# Tuning a minibinder against a TrmB domain protein

The target is the transcription regulator TrmB N-terminal domain-containing protein from Sulfolobaceae.

Target sequence: MNYEINEKSFLLKRFLIVAYALSEADVDAFLRIVNSAEGKDVDSISSDLGISKSRASLILKKLSDAGLIEKQKSPVNKGGRPKFMYSVNKQELRSKLSRKALEVCQDLQGIVSSI

Starting binder sequence: SEEEDAEVRAIKAKTVRIVDKIIKDLKRLIRKFSREARRAGGEERRALERIVRALKEMLQFMHEVRGIVLNLFEAIA

In silico complex, binder last:
Amino acid sequence: MNYEINEKSFLLKRFLIVAYALSEADVDAFLRIVNSAEGKDVDSISSDLGISKSRASLILKKLSDAGLIEKQKSPVNKGGRPKFMYSVNKQELRSKLSRKALEVCQDLQGIVSSI
Amino acid sequence: SEEEDAEVRAIKAKTVRIVDKIIKDLKRLIRKFSREARRAGGEERRALERIVRALKEMLQFMHEVRGIVLNLFEAIA
Repeated sequence: MNYEINEKSFLLKRFLIVAYALSEADVDAFLRIVNSAEGKDVDSISSDLGISKSRASLILKKLSDAGLIEKQKSPVNKGGRPKFMYSVNKQELRSKLSRKALEVCQDLQGIVSSI
Repeated sequence: SEEEDAEVRAIKAKTVRIVDKIIKDLKRLIRKFSREARRAGGEERRALERIVRALKEMLQFMHEVRGIVLNLFEAIA
């Protein structure tokens, strides 16, 4: 594992926790989806994190509601019922995180100015 | 798209300028309260020293924030 990759992942993780009020498990699930070429379904997240499917579903809903991941129906389903795949559009994510970072820093500037 | 990349670059540059302004202001406040603490005694001095410590912690945090802003998009490769 590359030390620089771990440092950048650590910084991103801290930002996400603070800016989006996420738990460690929320961030871990998010990063696995970001690093996935095809996205993840609830079963994959449940397996990856070693958590129940219901807990994984709540995490995925939280991330989707925050606008950090996208939910899409998948036609591939053994029983013929659609499954949801969760993925990111990295360009849109970069834009969204950039605007969030600006917002957070503008708020901090106001706080420091009040001292 | 190229317009989105230009927008991201502009937002990043603006954010870095804001962070650098915060850092400058924190350094100024630390110098100010450190001088006041040296002139004070007793409980007033201890209170001012607590303020200086809190500002130094915030300054360190702002250096970390600057790193996040600069490296945020590289972590999403």

All structures and binding outcomes here are computed predictions, not laboratory measurements.

## Mutant 1

The binder changes I to A at position 22 and E to P at position 64. Its I22 rests against target L108, Q109 and V112, and its E64 forms a salt bridge with target R14. How would you characterise the effect on binding?

Unfavourable: predicted binding suffers, so the starting design remains the incumbent, the best so far. The alanine reaches only target Q109, and the salt bridge disappears. Proline may also distort the binder's second helix.

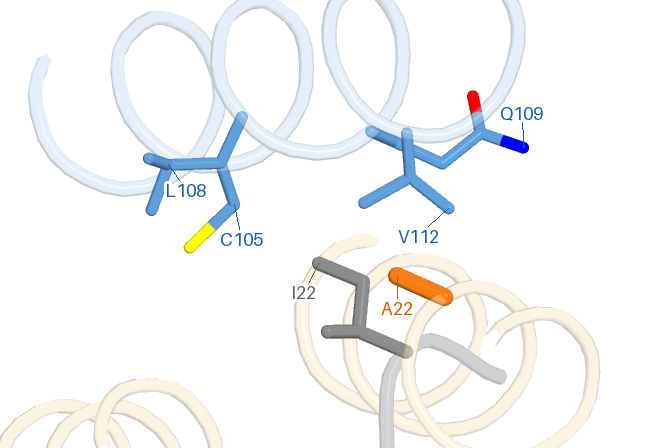
I to A at position 22 beside target L108, Q109 and V112, with the old side chain gray, the new one orange and target residues blue. Throughout, dashed lines are the polar contacts of just the one model drawn; the discussion ignores those that don't recur across predictions.

## Mutant 2

Next come V to L at position 19, L to W at position 29 and I to Y at position 76. Binder V19 touches target C105, binder L29 meets target I115, and binder I76 lies against target K90, L93 and L97. Is this a neutral change?

No, it is predicted to be very detrimental. Positions 19 and 29 keep their partners, but the tyrosine shifts to target L12 and V34, and the binder's last residue loses its backbone hydrogen bond to target K90. The ring may fit poorly where isoleucine sits.

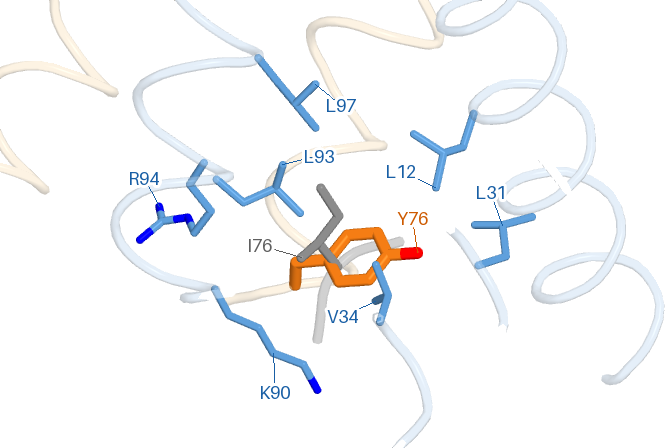
I to Y at position 76, with target L12, V34, K90, L93 and L97.

## Mutant 3

This mutant pairs E to R at position 7 with A to I at position 75. Binder E7 forms a salt bridge with target R99, while binder A75 touches target K8 and L12. Should the pair be avoided?

No, it greatly boosts predicted binding and becomes the incumbent. The salt bridge goes, but isoleucine offers the same target K8 and L12 more nonpolar surface, and binder V65 and I68 gain target F15 and L12 respectively. Better packing along the second helix plausibly outweighs the lost charge pair.

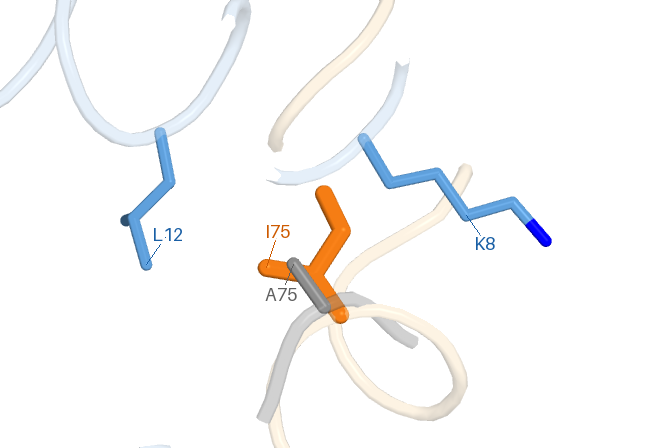
A to I at position 75, with target K8 and L12.

## Mutant 4

Binder K14 lies against target L102, and binder L29 against target I115. What is the effect of K to E at position 14 with L to D at position 29?

Very unfavourable: modelled binding falls far below the incumbent's. Both new residues only graze their partners, probably because short, acidic side chains cover hydrophobic surface poorly.

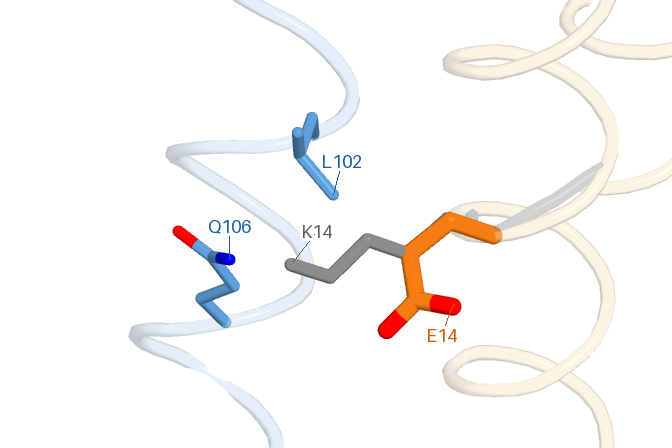
K to E at position 14, with target L102 and Q106.

## Mutant 5

Take V to F at position 65, G to L at position 67 and I to Y at position 76. The valine touches target F15, and the glycine skims target L11. The isoleucine contacts target K90, L93, R94 and L97, with a backbone hydrogen bond to R94. Is the combination neutral?

No, it is detrimental in the prediction. Binder F65 extends to target A101, V104 and C105, but binder L67 remains peripheral, and the tyrosine settles on target V34 and L93 without the hydrogen bond. Losses at the binder's tail may outweigh the added packing.

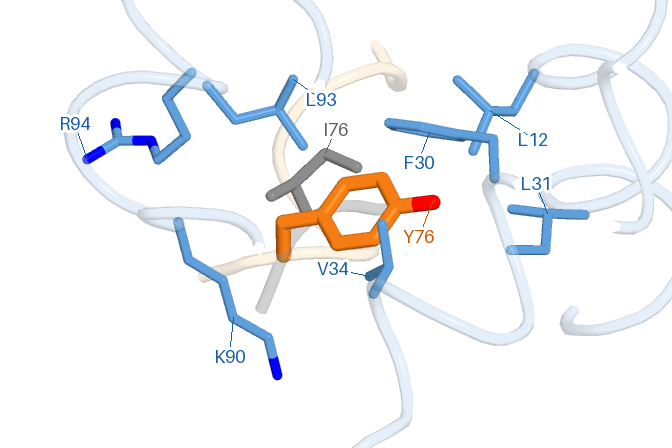
I to Y at position 76, with target V34, K90, L93 and R94.

## Mutant 6

Here the mutations are E to H at position 4, K to Q at position 21 and F to W at position 61. The glutamate brushes target Q91 and S95, the lysine brushes target Q109, and the phenylalanine nestles among target F15, V18, V104 and L108. Should they be avoided?

Yes, predicted binding drops. The histidine gains a hydrogen bond to target Q91 and the glutamine stays marginal, but target F15 loses contact with binder positions 61 and 65. Tryptophan may be too bulky for this patch.

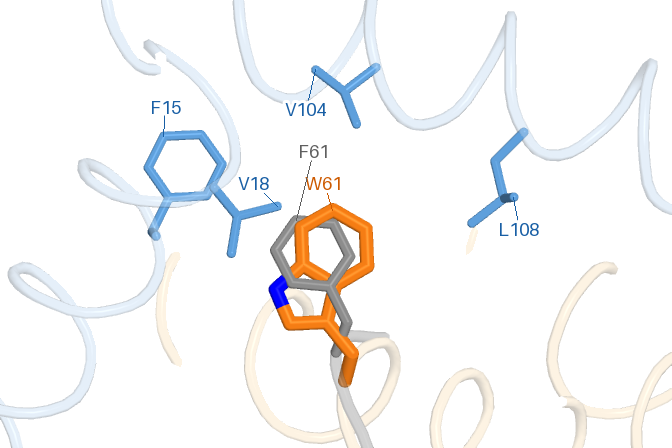
F to W at position 61, with target F15, V18, V104 and L108.

## Mutant 7

Binder V8 sits against target S95, while binder K21 hardly reaches target Q109. How do V to T at position 8 and K to N at position 21 affect binding?

Predicted binding suffers badly. The threonine leaves target S95 and only skims S98, while the asparagine remains marginal. Threonine resembles valine in shape, so its polarity may be the trouble, although asparagine could also weaken the helix.

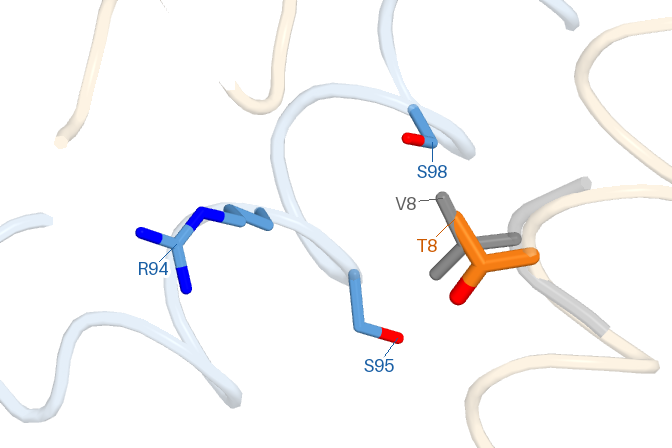
V to T at position 8, with target R94, S95 and S98.

## Mutant 8

Binder L29 covers target I115, whereas binder E36 has no lasting target contact. Is L to D at position 29 with E to A at position 36 a neutral change?

No, the computed effect is strongly detrimental. The aspartate merely grazes target V112, and the alanine stays off the interface. Together with mutant 4, this suggests that position 29 needs a hydrophobic side chain.

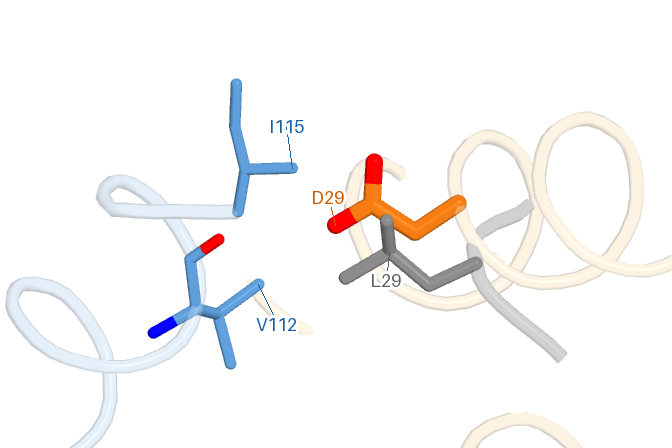
L to D at position 29, with target V112 and I115.

## Mutant 9

Consider I to Y at position 11, I to M at position 22 and A to W at position 77. Binder I11 touches target S98 and L102, binder I22 meets target C105, L108 and Q109, and binder A77 skims target K90 and R94. Should this set be avoided?

Yes, expected binding drops steeply. The tyrosine adds target R99, the methionine trades target C105 for V112, and the tryptophan lies on target K90, L93 and R94. Binder V19 and M62 lose contacts, however, and binder I76 loses its hydrogen bond. The added bulk may unseat its neighbours.

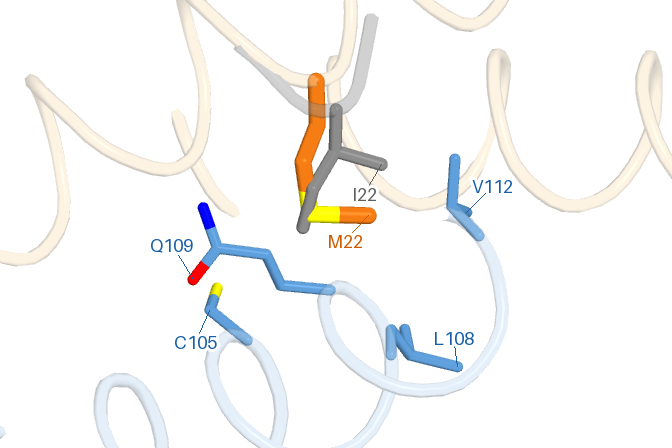
I to M at position 22, with target C105, L108, Q109 and V112.

## Mutant 10

Binder T15 fits against target A101, L102 and C105. Binder E64 touches target L11 and forms a salt bridge with target R14. How would you characterise T to W at position 15 with E to D at position 64?

Highly unfavourable: predicted binding is far weaker. The binder cannot be placed reliably, so there are no new contacts to read. A clash from tryptophan in a space suited to threonine is a reasonable guess.

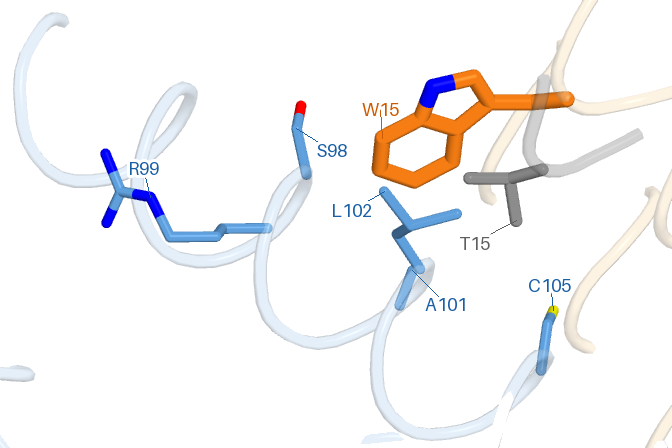
T to W at position 15, with target A101, L102 and C105.

## Mutant 11

Binder K21 only brushes target Q109, while binder E74 forms a salt bridge with target K8. Are K to H at position 21 and E to G at position 74 neutral together?

No, they are predicted to do considerable harm. The histidine stays marginal, the glycine has no stable partner, and binder F33 and F61 lose target I115 and V18 respectively. Besides removing the charge pair, glycine may fray the end of the helix.

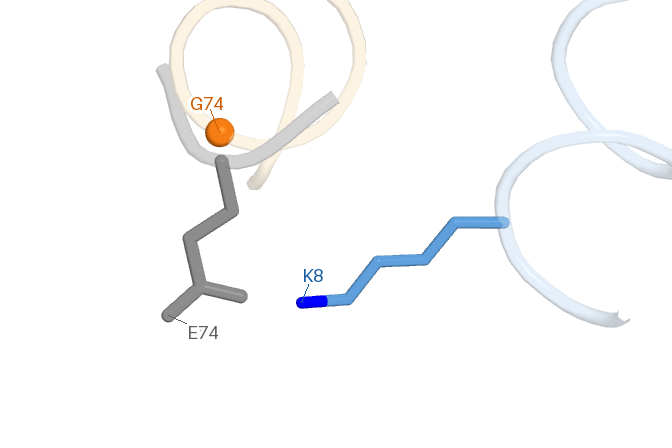
E to G at position 74, with target K8.

## Mutant 12

Binder F61 occupies the patch of target F15, V18, V104 and L108, and binder I76 lies against target K90, L93, R94 and L97. Should F to Y at position 61 with I to Y at position 76 be avoided?

Yes, modelled binding drops sharply. Binder Y61 scarcely reaches target V18, perhaps because its hydroxyl is costly to bury. Binder Y76 again moves to target L12 and V34; every mutant carrying it has fared worse, though always alongside other mutations.

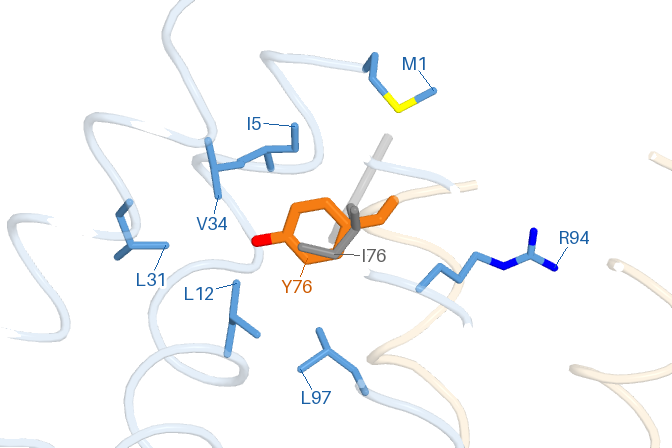
I to Y at position 76, with target L12, V34, R94 and L97.

## Mutant 13

Now try D to K at position 5, I to L at position 22 and F to E at position 61. The aspartate hydrogen-bonds to target Q91, the isoleucine meets target C105, L108 and Q109, and the phenylalanine fills the patch around target V18. What is the effect on binding?

Very unfavourable: predicted binding is much poorer, and no trustworthy arrangement of the complex emerges. A charge in the hydrophobic site at position 61 is the likeliest cause, though the other mutations may contribute.

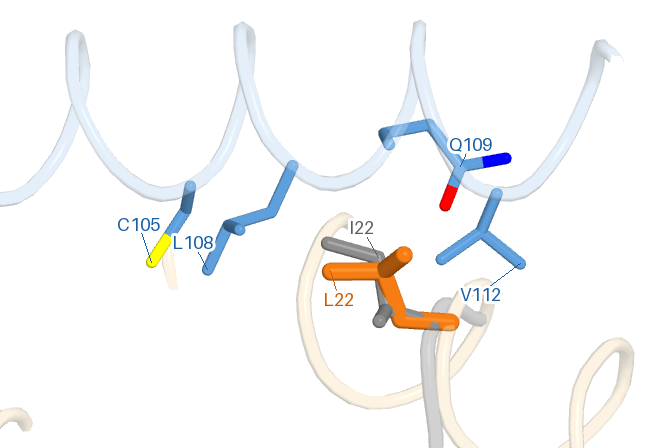
I to L at position 22, with target C105, L108, Q109 and V112.

## Mutant 14

Binder F33 leans on target I115, and binder E74 pairs with target K8. Is F to E at position 33 with E to P at position 74 neutral for binding?

No, it is markedly detrimental in the model. The new glutamate leaves the interface, while the proline touches target K8 without a salt bridge. Binder F61, V65 and I68 all lose contacts, suggesting that proline disturbs the second helix.

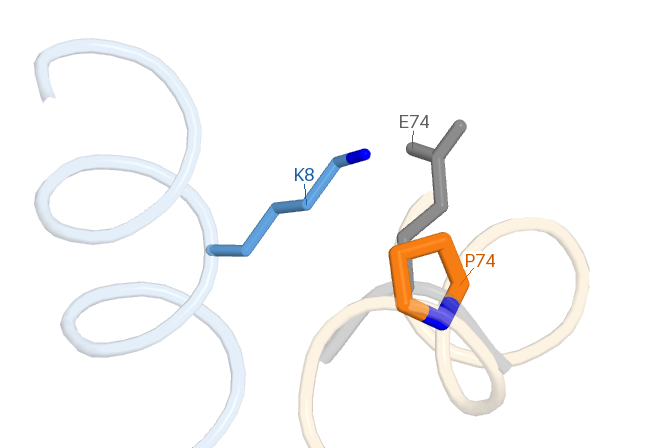
E to P at position 74, with target K8.

## Mutant 15

This mutant carries R to E at position 7, K to N at position 12 and I to F at position 51. None of the outgoing residues touches the target consistently. Should these mutations be avoided?

No, they boost predicted binding, and this mutant becomes the incumbent. The glutamate restores the salt bridge to target R99, the asparagine hydrogen-bonds to target S98, and the phenylalanine reaches target I115. Each suits its partner's chemistry, so the gain may be shared.

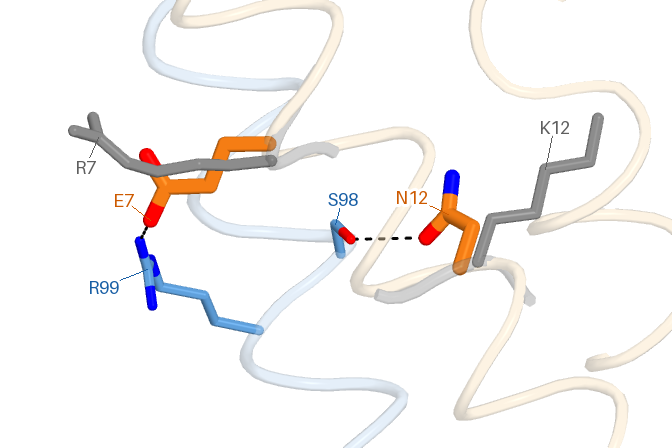
R to E at position 7 and K to N at position 12, with target S98 and R99.

## Mutant 16

In the new incumbent, binder M58 only skims target V112, and binder E74 only skims target K8. How would you characterise M to I at position 58 with E to Y at position 74?

Neutral: predicted binding is essentially unaltered, and the incumbent stays. The isoleucine grazes target L108, and the tyrosine rests on target K8. With such light original contacts, there is probably little to lose.

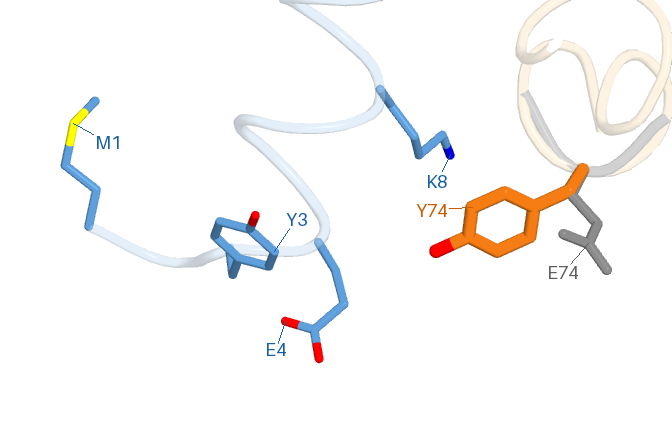
E to Y at position 74, with target M1, Y3, E4 and K8.

## Mutant 17

Binder I22 contacts target C105, L108 and Q109, while binder E74 hardly meets target K8. Is I to M at position 22 with E to R at position 74 a neutral change?

Yes, it is about neutral in the prediction and is not carried forward. The methionine again exchanges target C105 for V112, apparently an even trade, and the arginine finds no lasting partner. This hints that the other mutations in mutant 9 account for its decline.

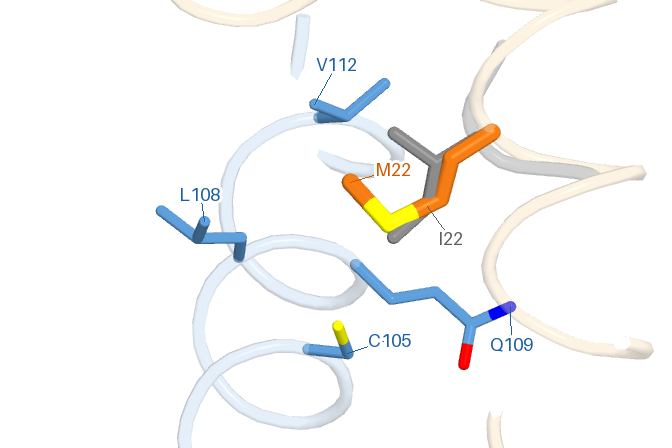
I to M at position 22, with target C105, L108, Q109 and V112.

## Mutant 18

Binder D5 hydrogen-bonds to target Q91, and binder F61 sits among target F15, V18, V104 and L108. Should D to L at position 5 with F to L at position 61 be avoided?

Yes, computed binding drops. Target Q91 loses its hydrogen bonds to binder positions 1, 4 and 5, and binder L61 merely brushes target R14. Leucine cannot supply the polar contact at one site and seems too small for the other.

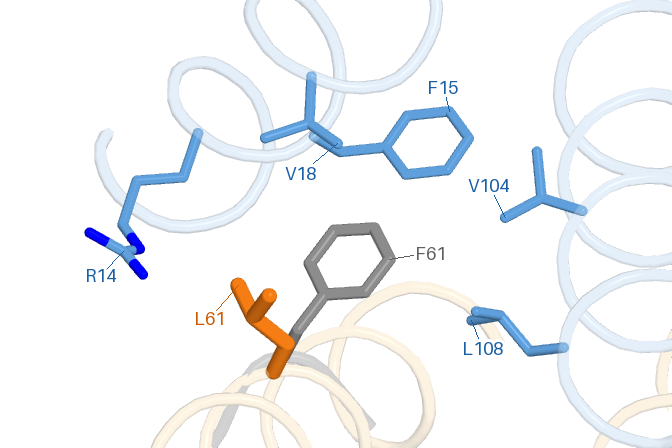
F to L at position 61, with target R14, F15, V18, V104 and L108.

## Mutant 19

Binder E64 forms a salt bridge with target R14, and binder I68 lies on target L11, L12 and F15. What is the effect of E to D at position 64 with I to F at position 68?

Favourable: predicted binding improves, and this mutant becomes the incumbent. The aspartate keeps the salt bridge, while the phenylalanine retains the old partners and adds target L97, plausibly filling spare hydrophobic space. The tolerance of aspartate here also points to tryptophan as the problem in mutant 10.

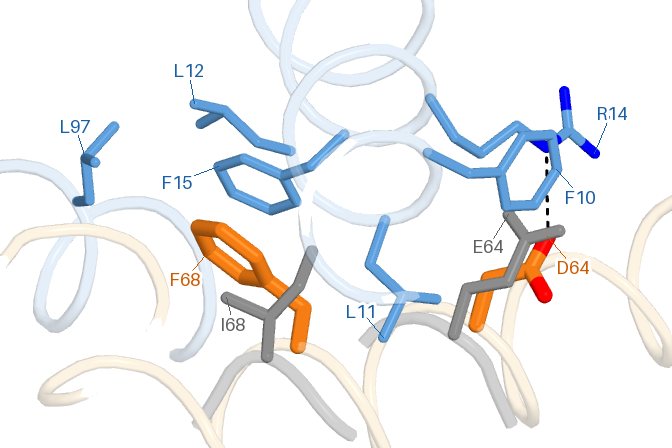
I to F at position 68 and E to D at position 64, with target L11, L12, R14, F15 and L97.

## What this target wants from a binder

Mutant 19 is the best design overall, with far better predicted binding than the start and a confidently modelled interface. It carries K to N at position 12, I to F at position 51, E to D at position 64, I to F at position 68 and A to I at position 75.

Final binder sequence: SEEEDAEVRAINAKTVRIVDKIIKDLKRLIRKFSREARRAGGEERRALERFVRALKEMLQFMHDVRGFVLNLFEIIA

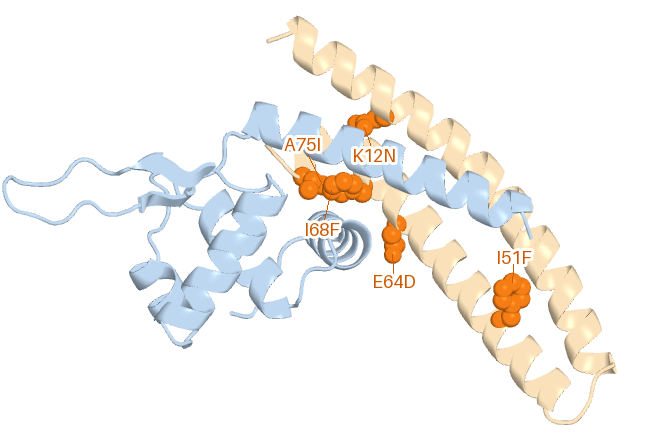
The final complex, with the target pale blue, the binder pale orange and side chains that differ from the start as orange spheres.

The predictions favour a closely fitted hydrophobic face across both binder helices, although the mutations come in groups, so single-position preferences are inferences. Toward the binder's tail, they favour phenylalanine at 61 against target V18 and L108, phenylalanine at 68 against target L11, L12, F15 and L97, and isoleucines at 75 and 76 near target L12. On the first helix, they favour valine at 8, a small residue at 15 facing target A101 and C105, and isoleucine or methionine at 22 against target L108. Hydrophobic side chains at binder positions 29, 33 and 51 surround target I115.

Polar residues are favoured where they have a partner: binder D5 with target Q91, binder E7 with target R99, binder N12 with target S98, and an acid at binder position 64 with target R14. Binder position 74 appears to accept tyrosine or arginine as well as glutamate.

The predictions disfavour acids at binder positions 14, 29, 33 and 61, tryptophan at 15, tyrosine at 76, and proline or glycine introduced into the second helix. Even close substitutes for binder F61 appear only in poorer designs, suggesting that fit matters as much as hydrophobicity.